Target, a serine/threonine protein kinase (perhaps one domain of it): MTKLTKNISRHEVECKCNGSFGVCHAKGIDIEAALIVQDACDHFAEKRGLERSIVLINSASRCAGYNDAPVSEGGAGGSKNSYHKTAMAIDHRIQGVSIKDLYDYYNKKYPNRLGLGYYPPNEEKGTRGFVHLDSRSRRARW
Starting binder: QGFLARLSRRSRRYVLSRVPRQKRLYERARRHFGGDEAQTAEAFDAANASLLERHGVTGEDYRELIRQA

Co-folded model of the target and the binder:
Amino acid sequence: MTKLTKNISRHEVECKCNGSFGVCHAKGIDIEAALIVQDACDHFAEKRGLERSIVLINSASRCAGYNDAPVSEGGAGGSKNSYHKTAMAIDHRIQGVSIKDLYDYYNKKYPNRLGLGYYPPNEEKGTRGFVHLDSRSRRARW
Amino acid sequence: QGFLARLSRRSRRYVLSRVPRQKRLYERARRHFGGDEAQTAEAFDAANASLLERHGVTGEDYRELIRQA
């Protein structure tokens, strides 16, 4: 199993299209994005007295077909200008760490760059929530 | 110089434009793996798989370009 970092394997960041949209080249991720997420894993493992964190990646690299297709057609339903399409974004959570704490960690550590999106748990939808992180050089928050 | 000359103008421009940032990121990845070159190279190539495949560049050639930069 090819590791990108201690907690992140290559297959966890690959596109989820399963070939449904033709040839897919979304097989990797910007290594800076992976290293930033790994730093968060290390930070929270230390803070919580664990040997390692468990990171759960919802979505990362996306080919254009998968990103742009609506969810009803098996796609991601993403923005046409998504940093997932440039293999720079990782939607994730860390087991045992609230979405707010994860977001605040990144926001404090990187005040002047990254795209960070805050997606809290939604009880009505039964969703666990996640942080969107992309390695852009400028600051973007939502 | 050899593999760069075989790339299209568009691919060569893109590959070269990424080099300074990728050099810094290779060093950061090396530190993450405690200086282990084999693990660093494997992780770096895996992360860059889309770039390598799209532009027809081998991991070895790309890492050497970055090392020399």
């Amino acid at each position: 199993m090819t590791k990108l970092t201690k907690n992140i394997s290559r297959h966890e960041v690959e596109c989820k299209c399963n070939g449904s949209f033709g040839v897919c080249h979304a097989k990797g991720i910007d290594i800076e994005a992976a290293l930033i997420v790994q730093d968060a894993c290390d930070h929270f493992a230390e803070k919580r007295g664990l040997e390692r964190s468990i990171v759960l990646i919802n979505s990362a690299s996306r080919c254009a077909g998968y990103n742009d297709a609506p969810v009803s057609e098996g796609g991601a339903g993403g923005s046409k200008n998504s940093y997932h399409k440039t293999a720079m974004a990782i939607d994730h959570r860390i087991q045992g760490v609230s979405i707010k704490d994860l977001y605040d960690y990144y926001n404090k550590k990187y005040p002047n760059r990254l795209g960070l999106g805050y997606y809290p748990p939604n009880e009505e939808k039964g969703t666990r929530g996640f942080v969107h992180l992309d390695s852009r050089s400028r600051r973007a928050r939502w | 110089q050899g593999f760069l000359a075989r790339l299209s103008r568009r691919s060569r421009r893109y590959v070269l434009s990424r080099v300074p940032r990728q050099k810094r990121l290779y060093e950061r990845a090396r530190r993450h793996f405690g200086g282990d070159e084999a693990q660093t190279a494997e992780a770096f190539d895996a992360a860059n798989a889309s770039l390598l495949e799209r532009h027809g560049v081998t991991g070895e050639d790309y890492r050497e370009l970055i090392r020399q930069a």

Every structure and every binding effect described here is computed; nothing has been measured.

## F44Y

F44 sits on helix 3 of the binder. What does one added hydroxyl do there? The Y44 variant is predicted to improve binding, so it becomes the incumbent, the design that later variants must beat. In the starting model F44 makes only slight contact with the target's I31, whereas Y44 rests firmly against it. An aromatic ring suits a greasy isoleucine, and the closer contact may account for the gain.

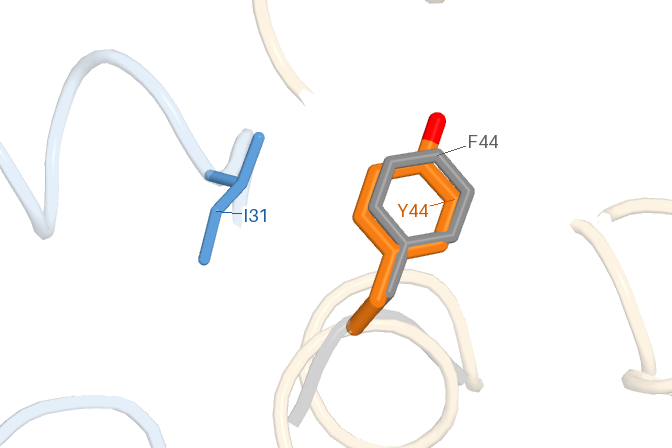
Close-up of F44Y beside the target's I31, with the old side chain in gray, the new one in orange and the target in blue. Throughout, dashed lines are the polar contacts of just the one model drawn; the description keeps to bonds found in a majority of the models.

## A46R

Two residues along helix 3 is A46. Can this position take a long, positively charged side chain? A46R is predicted to impair binding severely, and the incumbent stays. A46 lies against the target's R10. With arginine in its place the model no longer settles on a reliable arrangement, so there are no new contacts to read. A likely reason is that two positive charges, R46 on the binder and R10 on the target, repel each other.

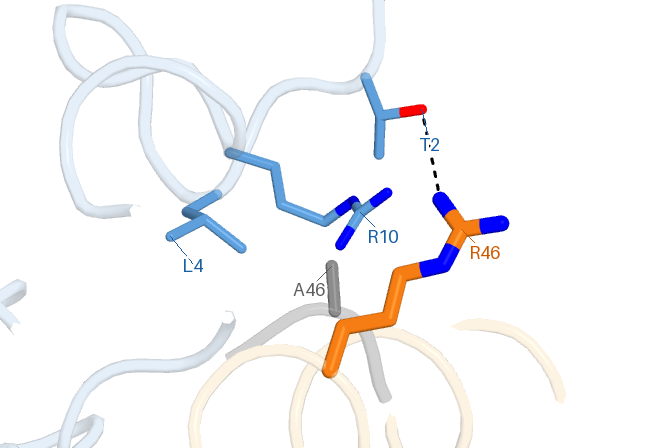
Close-up of A46R, with the target's T2, L4 and R10.

## S50L

S50 is further along the same helix. What if its small polar side chain is exchanged for a greasy one? The leucine variant underperforms the incumbent in silico by a wide margin and is dropped. The serine side chain hydrogen-bonds to the target backbone at H25, K27 and G28. Leucine cannot form hydrogen bonds through its side chain, which probably explains much of the loss, though the variant's own interface is too uncertain to inspect.

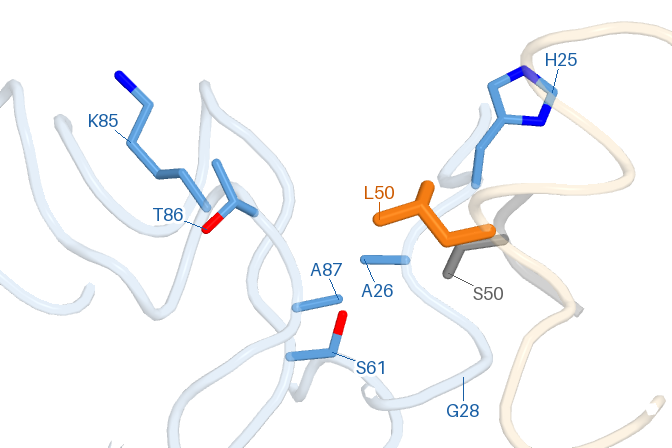
Close-up of S50L, with the target's H25, A26, G28, S61, K85, T86 and A87.

## Y44F/A46V

Now two replacements arrive together on helix 3: Y44 returns to phenylalanine, and A46 becomes valine. How does the pair fare? It is predicted to impair binding, and neither replacement is kept. F44 touches I31 only lightly where Y44 had packed against it. V46 keeps the contact with R10 and adds one with L4. Elsewhere, the binder's H32 loses its contact with T5 and its hydrogen bond to the backbone of K6, and A43 loses L4. Since the two changes came together, the model cannot say which one costs more.

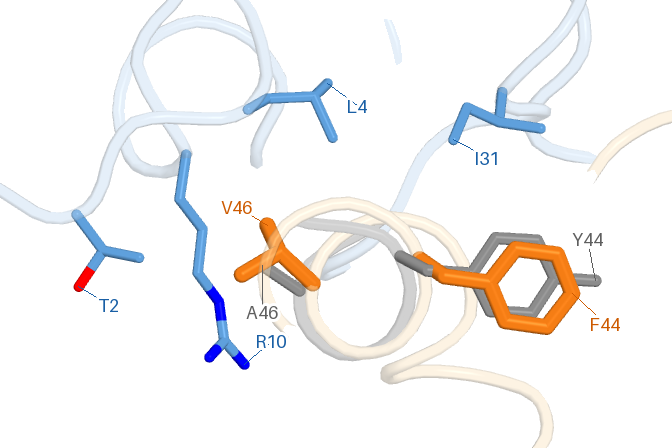
Close-up of Y44F and A46V, with the target's T2, L4, R10 and I31.

## A47S

A47 is the next residue on helix 3. Is serine, barely larger than alanine, a safe exchange? In silico the variant falls far below the incumbent, which remains in place. A47 packs on the target's I31, and its backbone hydrogen-bonds with the backbone of I29. Once serine is there, the predicted interface loses its certainty. So small a change does not obviously explain so large a drop, and the contacts leave the matter open.

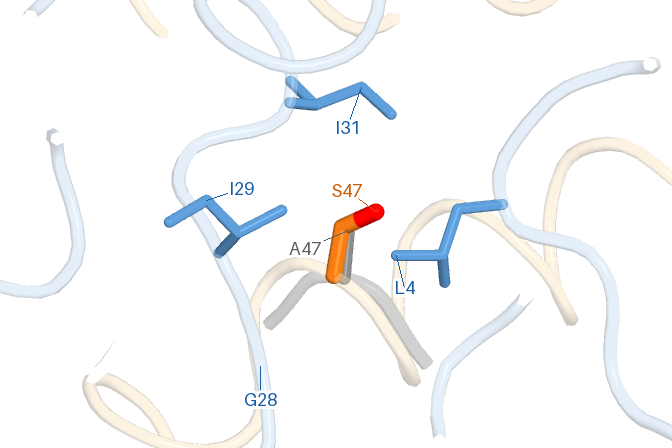
Close-up of A47S, with the target's L4, G28, I29 and I31.

## A47R/S50D

What if two neighboring positions on helix 3 both become charged, A47 as arginine and S50 as aspartate? The double variant is predicted to impair binding greatly, and the incumbent is unchanged. A47 had offered its contact with I31 and its backbone pairing with I29; S50 had held the backbone of H25, K27 and G28. Neither set can be traced in the variant, whose modelled pose is unreliable. Placing charge where A47 meets a greasy isoleucine may be part of the problem, but the two replacements cannot be separated.

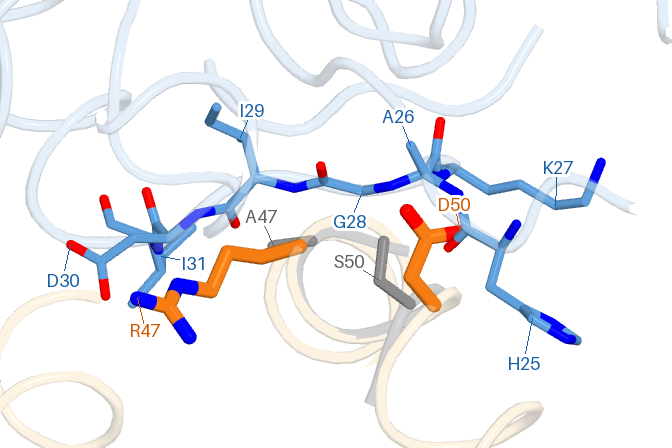
Close-up of A47R and S50D, laid onto the earlier design's pose, with the target's H25, A26, K27, G28, I29, D30 and I31.

## R28F/A43E

This pair spans two helices: R28 on helix 2 becomes phenylalanine, and A43 on helix 3 becomes glutamate. Does the interface tolerate the swap? The variant underperforms by a large margin in silico, and neither change is carried forward. R28 forms salt bridges with the target's E32 and D39 and lies along L35, while A43 packs on L4. Phenylalanine has no charge to offer those acids, and glutamate brings charge to a greasy leucine. Either could plausibly hurt, and the model gives no dependable interface from which to judge their shares.

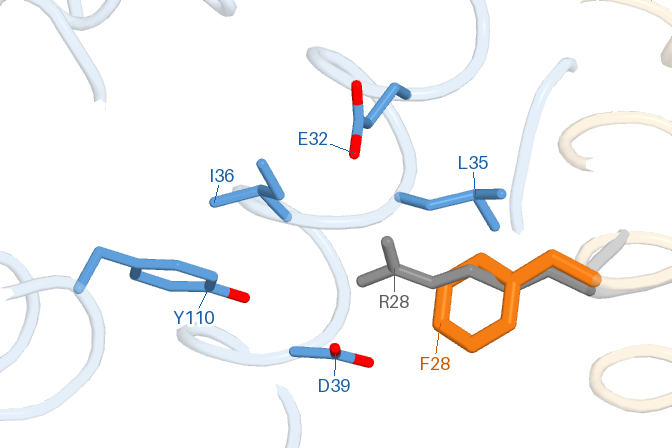
Close-up of R28F, laid onto the earlier design's pose, with the target's E32, L35, I36, D39 and Y110.

## S50Y

Return to S50. Might a large aromatic that still carries a hydroxyl do the job of serine? Tyrosine is predicted to impair binding, though less drastically than leucine did, and the incumbent holds. Y50 packs on the target's G28 and A87, but the side-chain hydrogen bonds to the backbone of H25, K27 and G28 are gone. Nearby, A47 gains contact with L4 as A46 loses R10. The new packing seems not to repay the lost hydrogen bonds.

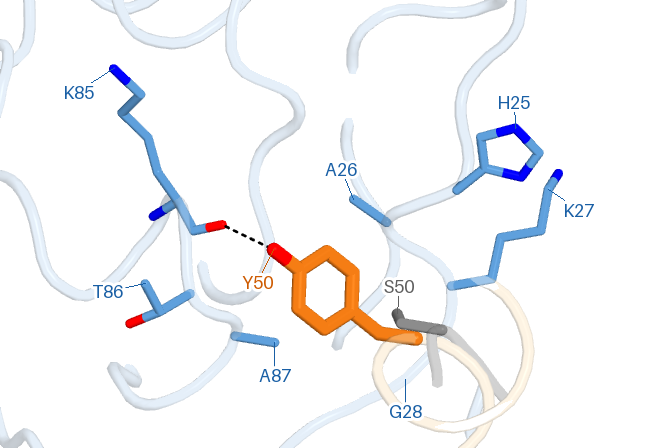
Close-up of S50Y, with the target's H25, A26, K27, G28, K85, T86 and A87.

## E42H

E42 stands near the start of helix 3. What follows when its negative charge gives way to histidine? Predicted binding drops sharply, and E42 stays. Yet the local contacts look no poorer: E42 packs on the target's T2, and H42 does the same while adding a hydrogen bond to it. The only recorded loss is E53's contact with K27. These contacts do not explain so large a fall.

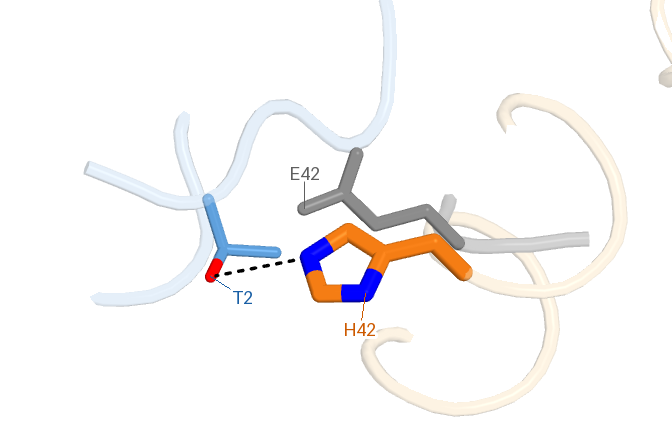
Close-up of E42H, with the target's T2.

## R31E/H32Q

On helix 2, R31 becomes glutamate and H32 becomes glutamine. What does this pair do? It outperforms the incumbent in silico, and both replacements are carried forward. Residue 31 has no steady contact with the target before or after. H32 packs on T5, L35 and Q38 and hydrogen-bonds to the backbone of K6; Q32 keeps that bond and packs on T5, K6 and L35. The gain comes despite two losses, R28's salt bridge with D39 and E53's contact with K27. Which replacement earns it remains unknown.

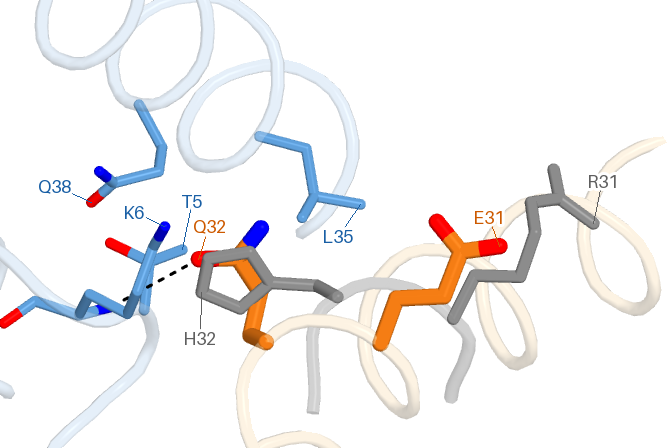
Close-up of R31E and H32Q, with the target's T5, K6, L35 and Q38.

## A29L/V57I

Next, A29 on helix 2 becomes leucine, and V57, in a loop, becomes isoleucine. Does more greasy bulk at these two places matter? The variant is predicted to improve binding, and both changes join the incumbent. A29 only grazes the target's L35, whereas L29 packs on I31. Position 57 has no steady target contact either way. R28 also regains its salt bridge with D39. The leucine's new greasy contact is a natural candidate for the gain, but the pairing leaves that unproven.

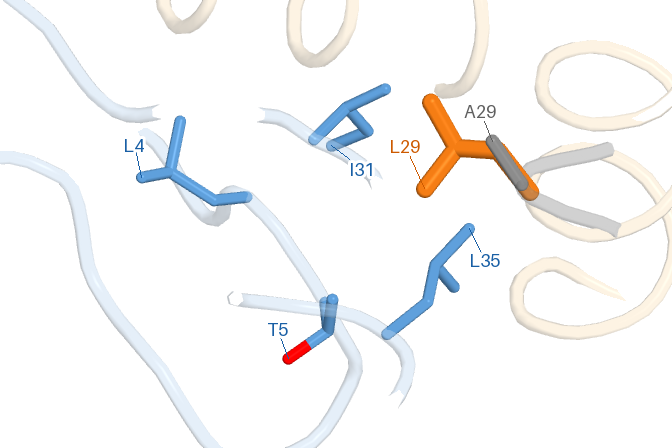
Close-up of A29L, with the target's L4, T5, I31 and L35.

## Y44F

Position 44 comes up again, this time alone and in a changed binder. What happens when Y44 goes back to phenylalanine? The variant outperforms the incumbent in silico, so F44 is carried forward. In this setting it is Y44 that makes slight contact with I31 and F44 that packs on it, the reverse of the first trial. The binder's R21 also gains a salt bridge with D30 and no longer sits close to the target's like-charged R113. The better ring here seems to depend on the surrounding design.

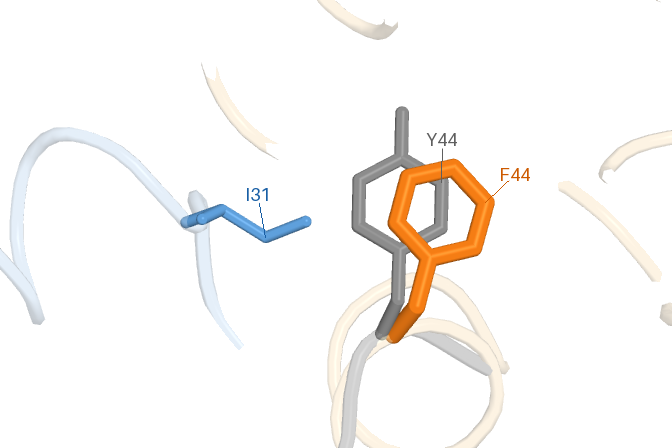
Close-up of Y44F, with the target's I31.

## Q32W

Can Q32, on helix 2, give way to a large aromatic? Tryptophan is predicted to impair binding badly, and Q32 remains. The glutamine hydrogen-bonds to the backbone of K6 and packs on K6 and L35. The tryptophan model yields no trustworthy interface to compare. Its bulk may simply be too much for this position.

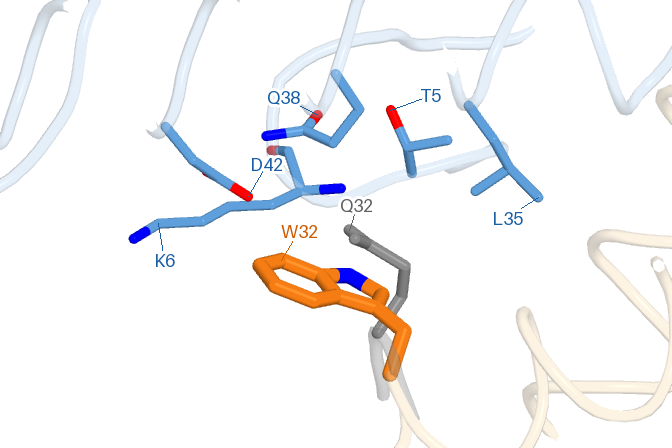
Close-up of Q32W, with the target's T5, K6, L35, Q38 and D42.

## A47H

Serine failed to match alanine at position 47. How does histidine compare? Its predicted binding is about level with the incumbent's, so A47 is retained. H47 keeps the backbone pairing with I29 and the contact with I31, then adds packing on L4 and side-chain hydrogen bonds to the backbone of L4 and I29. Against this, R28 loses its salt bridge with D39. Gains and loss may roughly cancel.

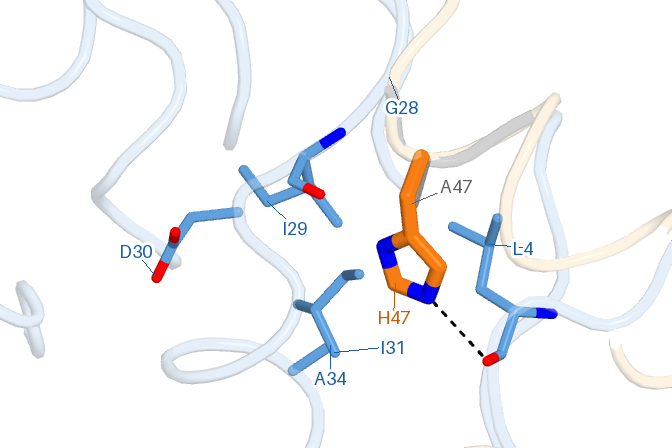
Close-up of A47H, with the target's L4, G28, I29, D30, I31 and A34.

## Q32D

What if Q32 is replaced by something smaller but negatively charged? Aspartate is far worse than glutamine in the predictions, and the incumbent stands. The contacts at stake are again the hydrogen bond to the backbone of K6 and the packing on K6 and L35, and again no reliable pose replaces them. Aspartate is shorter than glutamine and charged; either property could be at fault.

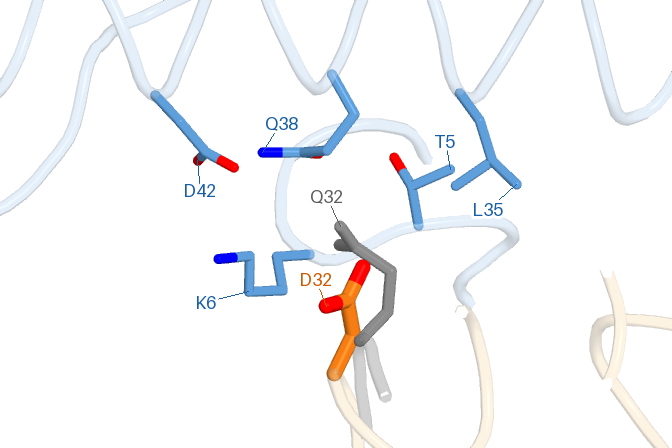
Close-up of Q32D, with the target's T5, K6, L35, Q38 and D42.

## R21N

R21 lies near the start of helix 2. Can a neutral polar residue stand in for its positive charge? Asparagine is predicted to impair binding, and R21 is kept. R21 forms salt bridges with the target's D30 and E32, while N21 makes only faint contact with E32. Other binder residues partly step in: R18 reaches D30, R24 reaches E32, and L29 packs on L35. That cover appears not to make up for the missing charge.

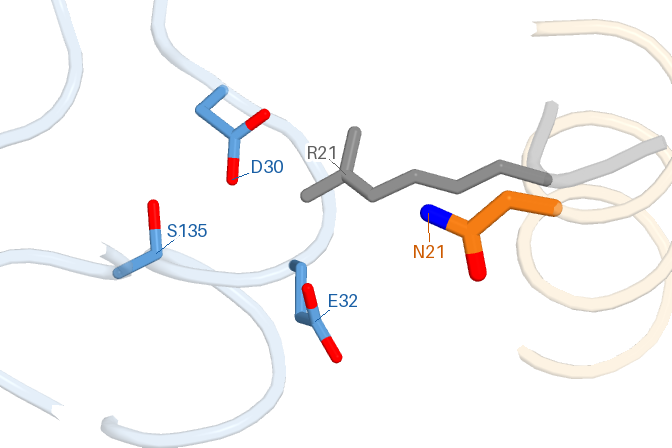
Close-up of R21N, with the target's D30, E32 and S135.

## The final design

The incumbent left standing is the best design overall, and it is predicted to bind far better than the start. It differs by A29L, R31E, H32Q and V57I; position 44 has returned to its original phenylalanine.

Final binder: QGFLARLSRRSRRYVLSRVPRQKRLYERLREQFGGDEAQTAEAFDAANASLLERHGITGEDYRELIRQA

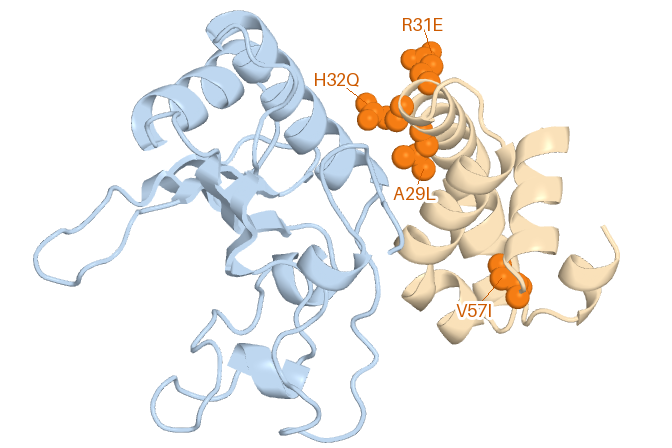
The whole final complex, with the target in pale blue, the binder in pale orange and the side chains that differ from the start as orange spheres.

## What this target wants from a binder

The predictions favor two helices with different duties. On helix 2, positive charge belongs opposite the target's acids: R21 faces D30 and E32, and R28 faces D39. Losing R21's charge is costly by itself; the evidence for R28 is tied to A43E. Position 32 favors a neutral polar side chain that can hold the backbone of K6, with tryptophan and aspartate both to be avoided. Leucine at 29 looks useful against I31, though it was tried only alongside V57I.

On helix 3, S50 should stay small and able to hydrogen-bond to the backbone of H25 and K27, since leucine and tyrosine each fare worse. A46, beside R10, should not become arginine, and valine there is doubtful. A47 is hard to predict: histidine is tolerated, serine is not. An aromatic ring suits position 44, but the choice between phenylalanine and tyrosine depends on the rest of the binder. E42 is best left alone, even though its contacts do not show why.